User: What is the target, and where does the antibody sit on it?

Model: It is a BolA family transcriptional regulator, or possibly one domain of it. The antibody Fv is modelled across its beta strands and the neighbouring helices and loops. Every structure and binding outcome here comes from prediction, with nothing measured.

User: Here is the target: MNADTIRELIQSGLPGADVRVLGDDGAHFEAVVIAPQFTGRSLVQRHQQVYACLGERMRAEIHALQLRTLSPEEVHKPS

And the starting Fv: VH: EVQLQQSGTVLARPGASVKMSCEASGYTSNVDIIHWVKQRPGQGLEWIGAILSSGGMKSYIQKFKGKAKLTAVTSTTSVYMELSSLTNEDSAVYYCTLSPFGSEEDYWGQGTLVTVSA VL: EIVLTQSPVTLSVTPGDSVSLSCRASRDVGSRLHWFQQTSHESPRLLIKYASTRLSGIPSRFSGSGSGTDFTLSINSVETEDFGMYFCQQDRGSSYTFGGGTKLEIK

Computed backbone of the complex, before any changes:
């Protein structure tokens, strides 16, 4: 599986999100997801939302997916 | 405004290694992704790979696996590319580029010229 | 790997002419096709994002169209500062790729 497929699945499941995915070995990936849906939600809640976008078959094919989940307000905070 | 400042021109011998830098200033985030692009004189553009600005996961196009190594310093907004086993084919300008989250803008460094000669 | 083929390789025109530059993708990239300009020995500049969205500050004589595999950059009434190289780039695939470029030169 590849990074582009993961990006498309997350983007489809979180309309309005800005999603970028790295990984070139078909198995290990890192995704950065900026979504208005994350405002006011815990990291666990955010990760569950992202994971739900991937479906059962895709989760079986991904050996490791690291997530960085931010609300749009959080992108500019760590100055 | 975002600015990408790259390190200076490198003159190198075949077989050597070179390490170049890209420092982002202005709007910066530890979740931004820095991309690297090669351009030989009079030629088109080749994507090399990308790295999160804070380190972590990297992606390379197959041609550059083993040739290029991307690293980042977690306490700054600097990323580095090292090219190994240099040949004449590595003589090029190398750009770093960034498209910040929450922005439609695209930023490019000024380029680092690498010249490999015997 | 998604291959982008640009045509023509070179366009020789007189200022005031209108031109169209073509970019064809080997696979469907949706609208994830972007256009860059490189004049002189400077870094490339993004003109059009997502096939048709002109960036702030880019003159209205530049426009982009297409989706899927066939894309066009149009320049209505070329000005002297427009001469240089134009590249298309896609970010749909797992590796980004650039087209070979079209050189726009004065006749």

What does the site offer?

Model: The strands present hydrophobic Leu22, Val32, Ile34 and Leu70 among charged Asp18, Arg20, Glu30 and Arg68. Asp4 and Arg7 lie on a helix facing VL, while Val75, His76 and Lys77 sit near the C-terminus. Numbering runs sequentially along each chain, and residues without a VH or VL label are the target's.

User: What does VH S99E do in CDR-H3?

Model: It is expected to enhance affinity and becomes the best design so far. The serine's backbone hydrogen bond to Arg20 goes, and the glutamate only brushes Arg20 and His76. Elsewhere some bonds are lost, but VH Gly102 and VL Arg32 engage Asp18. Negative charge near Arg20 plausibly helps, though the benefit may be indirect.

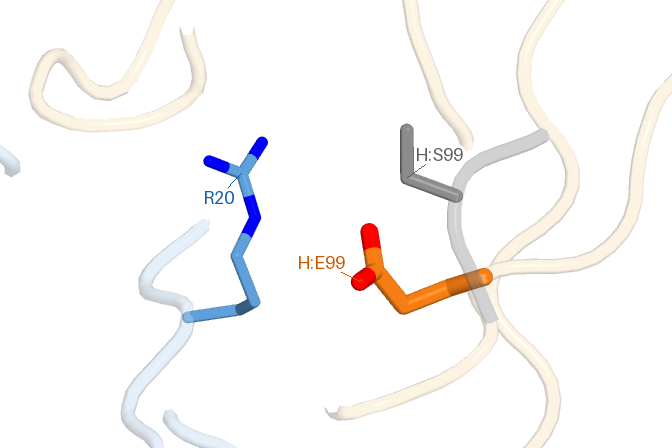
VH S99E beside Arg20, with the old side chain gray, the new one orange and target residues blue. Only one of the repeated predictions is pictured each time, with dashes for its possible hydrogen bonds; the text follows the consensus of the predictions, so the two can differ.

User: What about VH V31L/G55K?

Model: This mutant is a poorer predicted binder. In CDR-H1, valine rests against Val32 and Leu70, whereas leucine merely grazes Arg68. The CDR-H2 lysine makes no salt bridge with nearby Glu30. Lost hydrophobic contact may matter, but either mutation could be responsible.

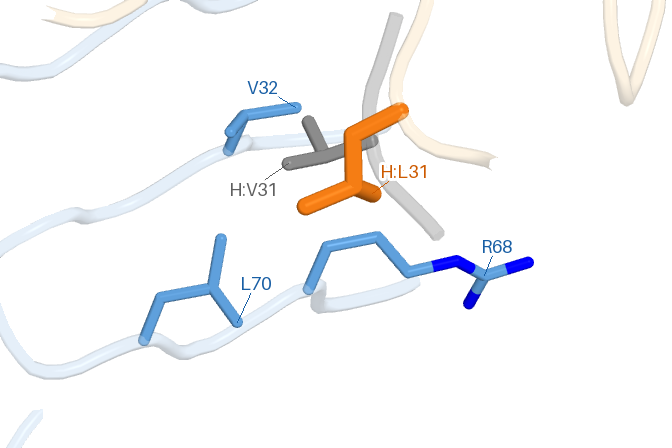
VH V31L with Val32, Arg68 and Leu70.

User: And VH I33M, in CDR-H1?

Model: Predicted affinity is about the same, so isoleucine stays. Methionine keeps the Arg20 contact and reaches Leu22. New hydrogen bonds to Glu30 appear elsewhere while one to Ser79 disappears, with no net benefit.

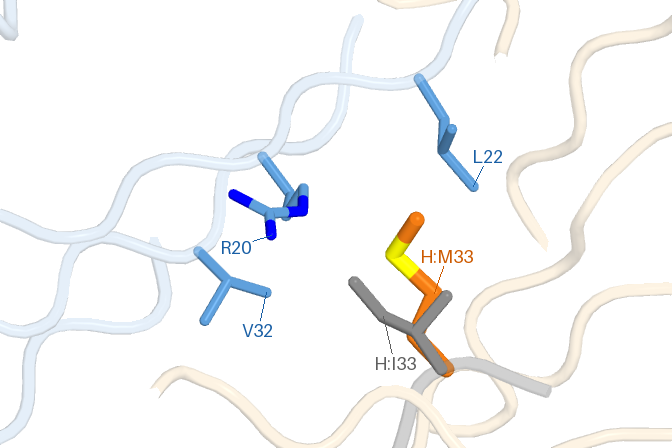
VH I33M with Arg20, Leu22 and Val32.

User: How does VH M57F fare in CDR-H2?

Model: The predicted effect is neutral, and methionine is retained. Both side chains cover Leu22, His28, Phe29 and Glu30, with the ring trading Gly23 for Gln66. This patch seems to accept either large hydrophobic residue.

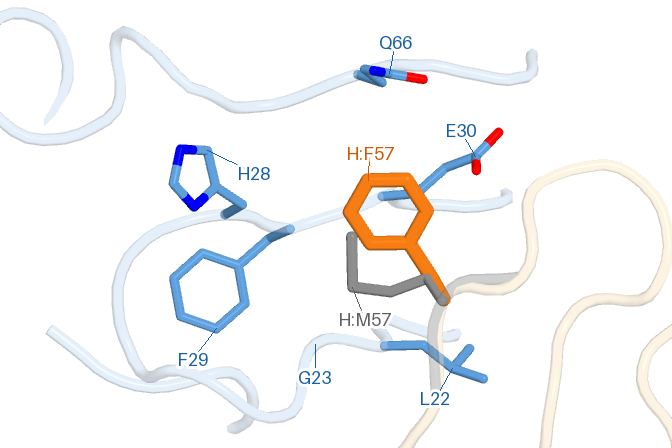
VH M57F with Leu22, Gly23, His28, Phe29, Glu30 and Gln66.

User: What happens with VH G55L and VL S94D together?

Model: They are predicted to bind far worse. Leucine presses against charged Glu30, and VH Met57 loses His28. In CDR-L3, aspartate gains a salt bridge with Arg7, but replaces the serine's side-chain hydrogen bond to Asp4 with a like-charge encounter. Either mismatch could contribute.

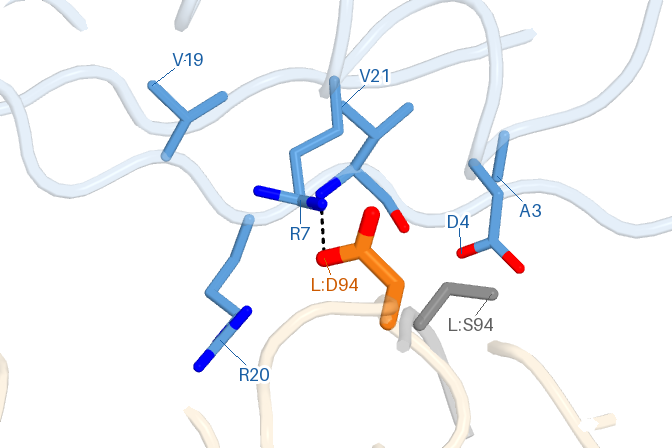
VL S94D with Asp4, Arg7, Val21 and their neighbours.

User: And VH L98V/E99R, both in CDR-H3?

Model: The pair is expected to reduce affinity. Valine gives up the leucine's contact with His76. Arginine restores a backbone bond to Arg20, but the Asp18 bonds gained with glutamate vanish. Positive charge may suit this spot poorly, although the mutations cannot be separated.

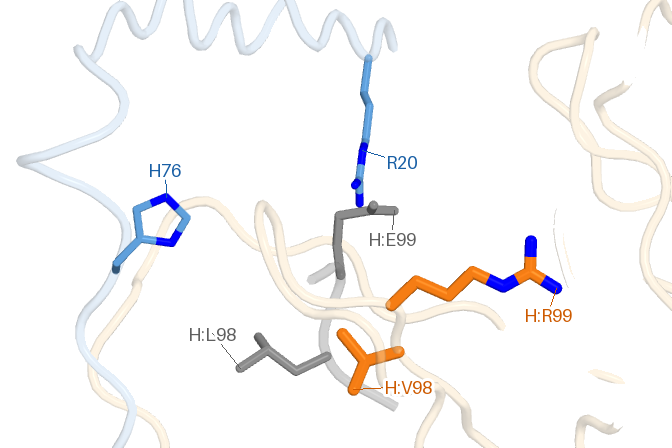
VH L98V/E99R with Arg20 and His76.

User: What does VH S29G do in CDR-H1?

Model: Predicted binding is essentially unchanged, and serine remains. Serine touches His76, while glycine only skims Val75, His76 and Lys77, suggesting that the small side chain contributes little.

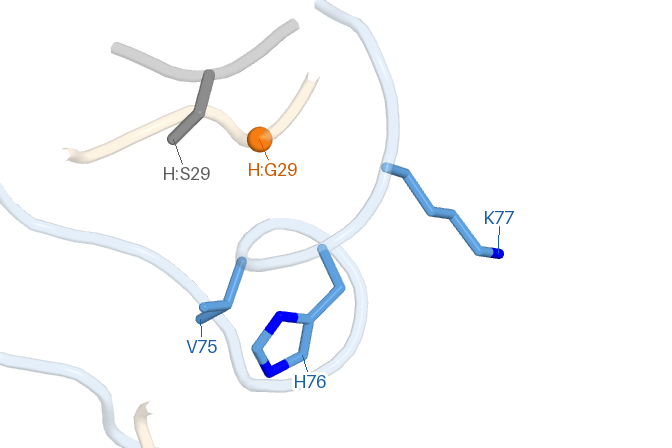
VH S29G with Val75, His76 and Lys77.

User: How about VH I33V/A50L?

Model: The predicted effect is strongly negative. The shorter valine loses Arg20. Leucine in CDR-H2 meets Leu22 more fully than alanine does, but VH Met57 loses Gly23, His28 and Phe29. Added bulk may displace that loop, though the valine could share the blame.

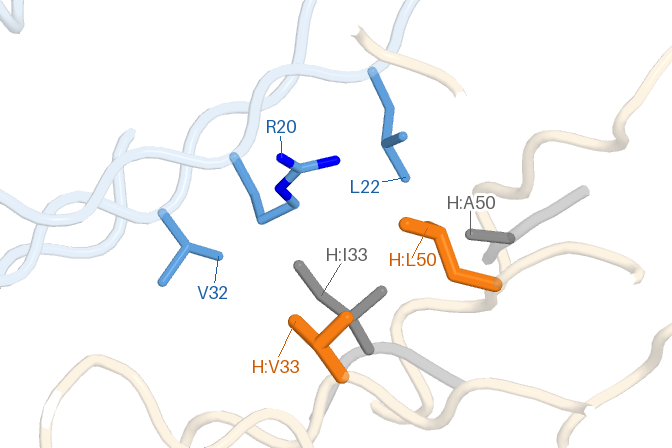
VH I33V/A50L with Arg20, Leu22 and Val32.

User: What about VH V31P?

Model: It makes little predicted difference and is not kept. Proline holds the valine's contact with Leu70 and swaps Val32 for Arg68. A compact nonpolar residue appears sufficient here.

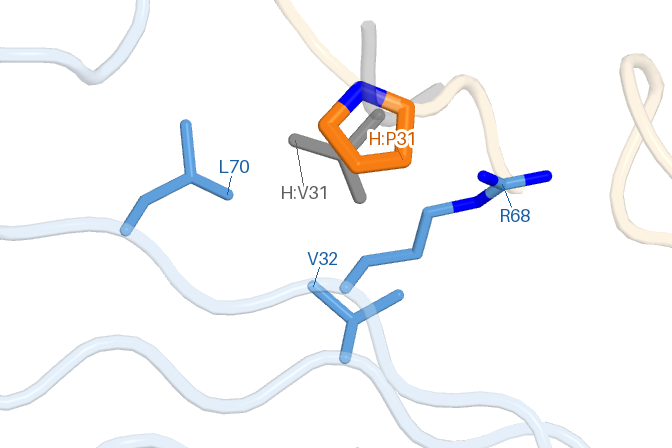
VH V31P with Val32, Arg68 and Leu70.

User: And VH I51V, in CDR-H2?

Model: Expected affinity stays level, so isoleucine remains. Both residues only graze Leu22, so removing a methyl group probably changes little at the interface.

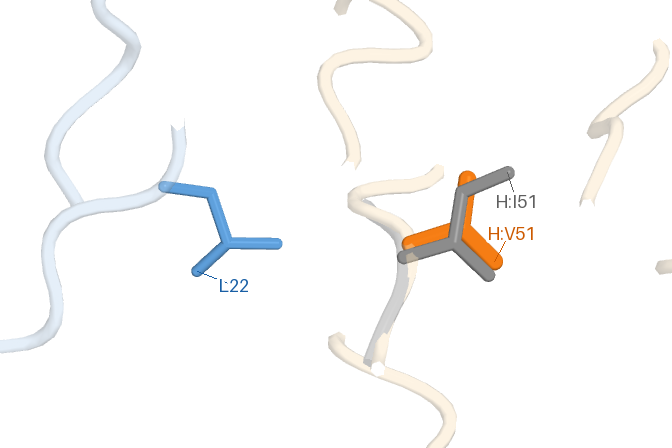
VH I51V beside Leu22.

User: What does VL G93S do in CDR-L3?

Model: This mutant is a better predicted binder and joins VH S99E in the best design so far. Serine preserves the backbone bond to Arg7 and adds a hydrogen bond to Asp4. A neutral hydroxyl suits that carboxylate, probably outweighing the lost bond between VH Gly102 and Asp18.

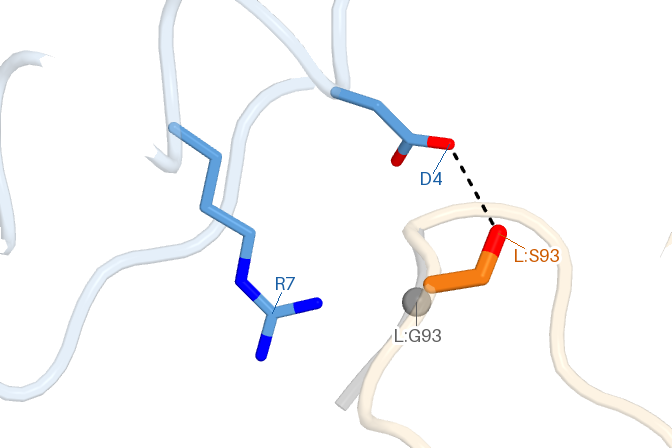
VL G93S with Asp4 and Arg7.

User: How does VL R32K/S94Y compare?

Model: It is predicted to bind worse. In CDR-L1, lysine lacks the arginine's salt bridge with Asp18. Tyrosine reaches Arg20 and Leu22 but gives up the serine's side-chain bond to Asp4, and VL Asp91 loses its salt bridge with Arg20. These polar losses may outweigh the extra packing.

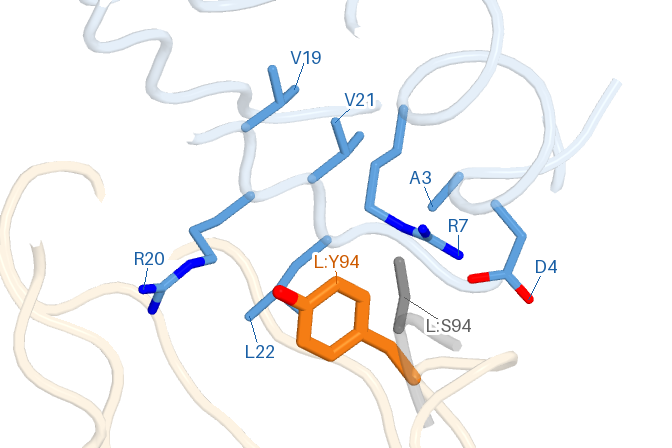
VL S94Y with Asp4, Arg7, Arg20, Leu22 and their neighbours.

User: What about VH S59G with VL D91L?

Model: The predicted effect is negative. Glycine removes a CDR-H2 hydrogen bond to the Gly23 backbone, and neighbouring contacts with Asp24 go too. In CDR-L3, leucine keeps the backbone bond to Arg7 but cannot replace the salt bridge with Arg20. Either loss could explain the result.

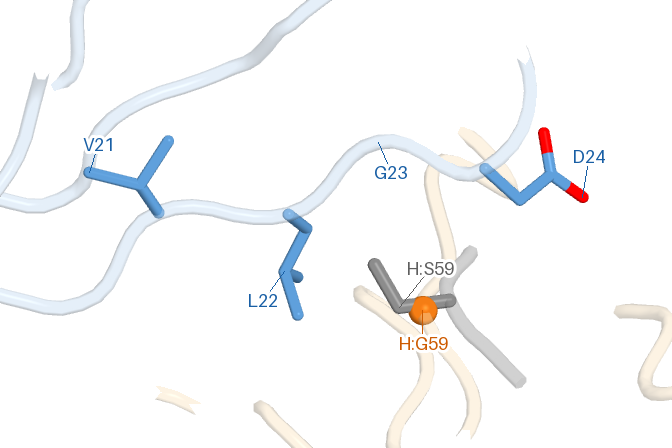
VH S59G with Val21, Leu22, Gly23 and Asp24.

User: And VH M57F combined with VL S94D?

Model: This combination is expected to reduce affinity. Phenylalanine covers much the same patch as methionine, while aspartate again bridges to Arg7 but sits close to Asp4. Because VH M57F alone is neutral in an earlier background, the aspartate is the likelier cause.

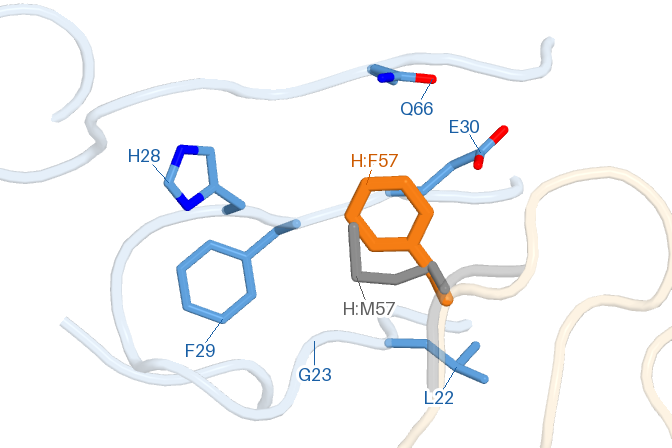
VH M57F with Leu22, Gly23, His28, Phe29, Glu30 and Gln66.

User: What does VH N30V do in CDR-H1?

Model: Predicted affinity hardly moves, so asparagine stays. Both side chains lie against Leu70, and a new contact between VH Leu52 and Leu22 brings no evident advantage.

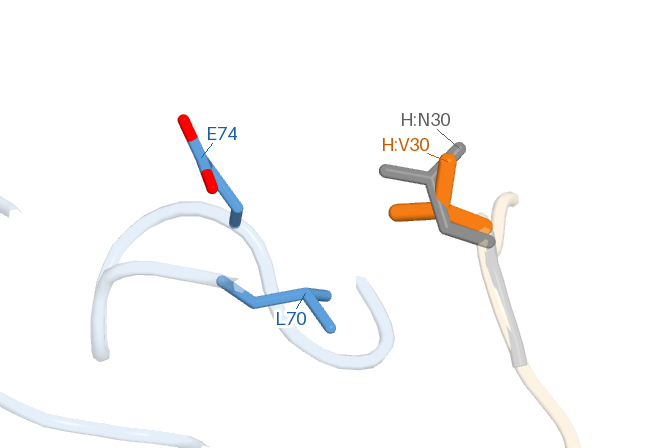
VH N30V with Leu70 and Glu74.

User: How does VH S29Y/G55S fare?

Model: It is predicted to bind better, and both mutations enter the best design so far. Tyrosine lies against His76, where serine in this background only brushes Val75. The new CDR-H2 serine hydrogen-bonds to Glu30, which glycine only grazes. VH Asn30 also gains contacts with Arg68, Glu74 and Lys77. Ring packing and the hydroxyl could both help, and neither is isolated.

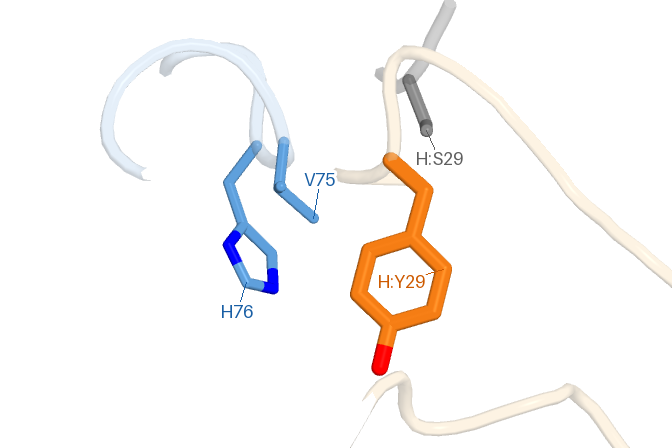
VH S29Y with Val75 and His76.

User: And VH N30V/F101Y?

Model: The predicted effect is positive, and both are kept. Valine drops the asparagine's hydrogen bonds to Arg68 and Glu74 and its Leu70 contact, but retains a backbone bond to Val75 and nestles against Val75 and Lys77. In CDR-H3, tyrosine covers Arg20, Val32 and Ile34 just as phenylalanine does. The contacts do not clearly explain the gain. VH N30V is neutral alone, but in different surroundings, so tyrosine cannot take sole credit.

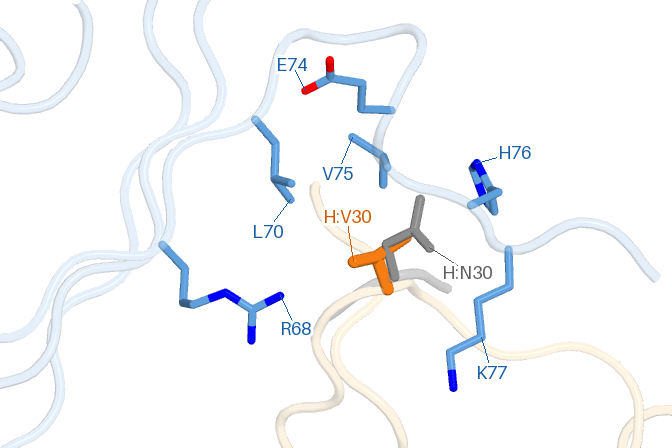
VH N30V with Arg68, Leu70, Glu74, Val75, His76 and Lys77.

User: Which design is best overall?

Model: That last mutant, carrying VH S29Y/N30V/G55S/S99E/F101Y and VL G93S. It is predicted to bind far better than the starting Fv, with a confidently modelled interface in which VH Glu99 now forms a salt bridge with Arg20.

Its sequences are: VH: EVQLQQSGTVLARPGASVKMSCEASGYTYVVDIIHWVKQRPGQGLEWIGAILSSSGMKSYIQKFKGKAKLTAVTSTTSVYMELSSLTNEDSAVYYCTLEPYGSEEDYWGQGTLVTVSA VL: EIVLTQSPVTLSVTPGDSVSLSCRASRDVGSRLHWFQQTSHESPRLLIKYASTRLSGIPSRFSGSGSGTDFTLSINSVETEDFGMYFCQQDRSSSYTFGGGTKLEIK

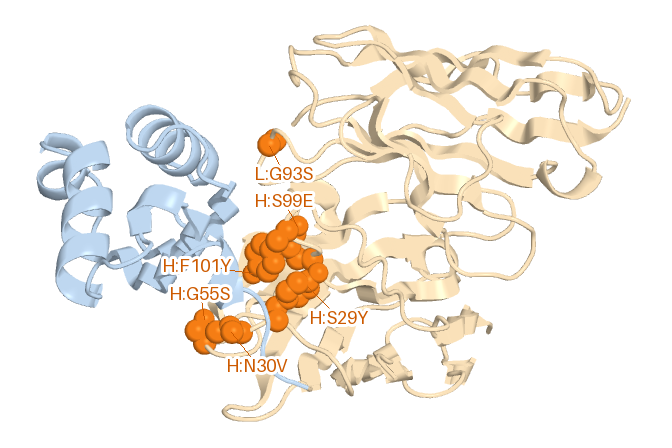
The final complex, with the target pale blue, the binder pale orange and side chains that differ from the start as orange spheres.

User: What does this target want from a binder?

Model: The predictions favor surrounding Arg20 with acidic VH Glu99 and VL Asp91, plus an aromatic ring at VH 101 that also covers Val32 and Ile34. VL Arg32 supplies a partner for Asp18. Small hydroxyl side chains suit the polar edges: serines at VL 93 and 94 for Asp4, VH 55 for Glu30 and VH 59 for the Gly23 backbone.

They also favor hydrophobic cover on the strands, with a compact residue at VH 31, isoleucine or methionine at VH 33, and methionine or phenylalanine at VH 57. VH Tyr29 and Val30 fit against Val75 to Lys77.

The changes to avoid are known only from paired mutations, so they are less certain. The predictions disfavor aspartate or tyrosine at VL 94, leucine or lysine at VH 55, arginine at VH 99, extra bulk at VH 31 or 50, and giving up the salt bridges to Asp18 and Arg20.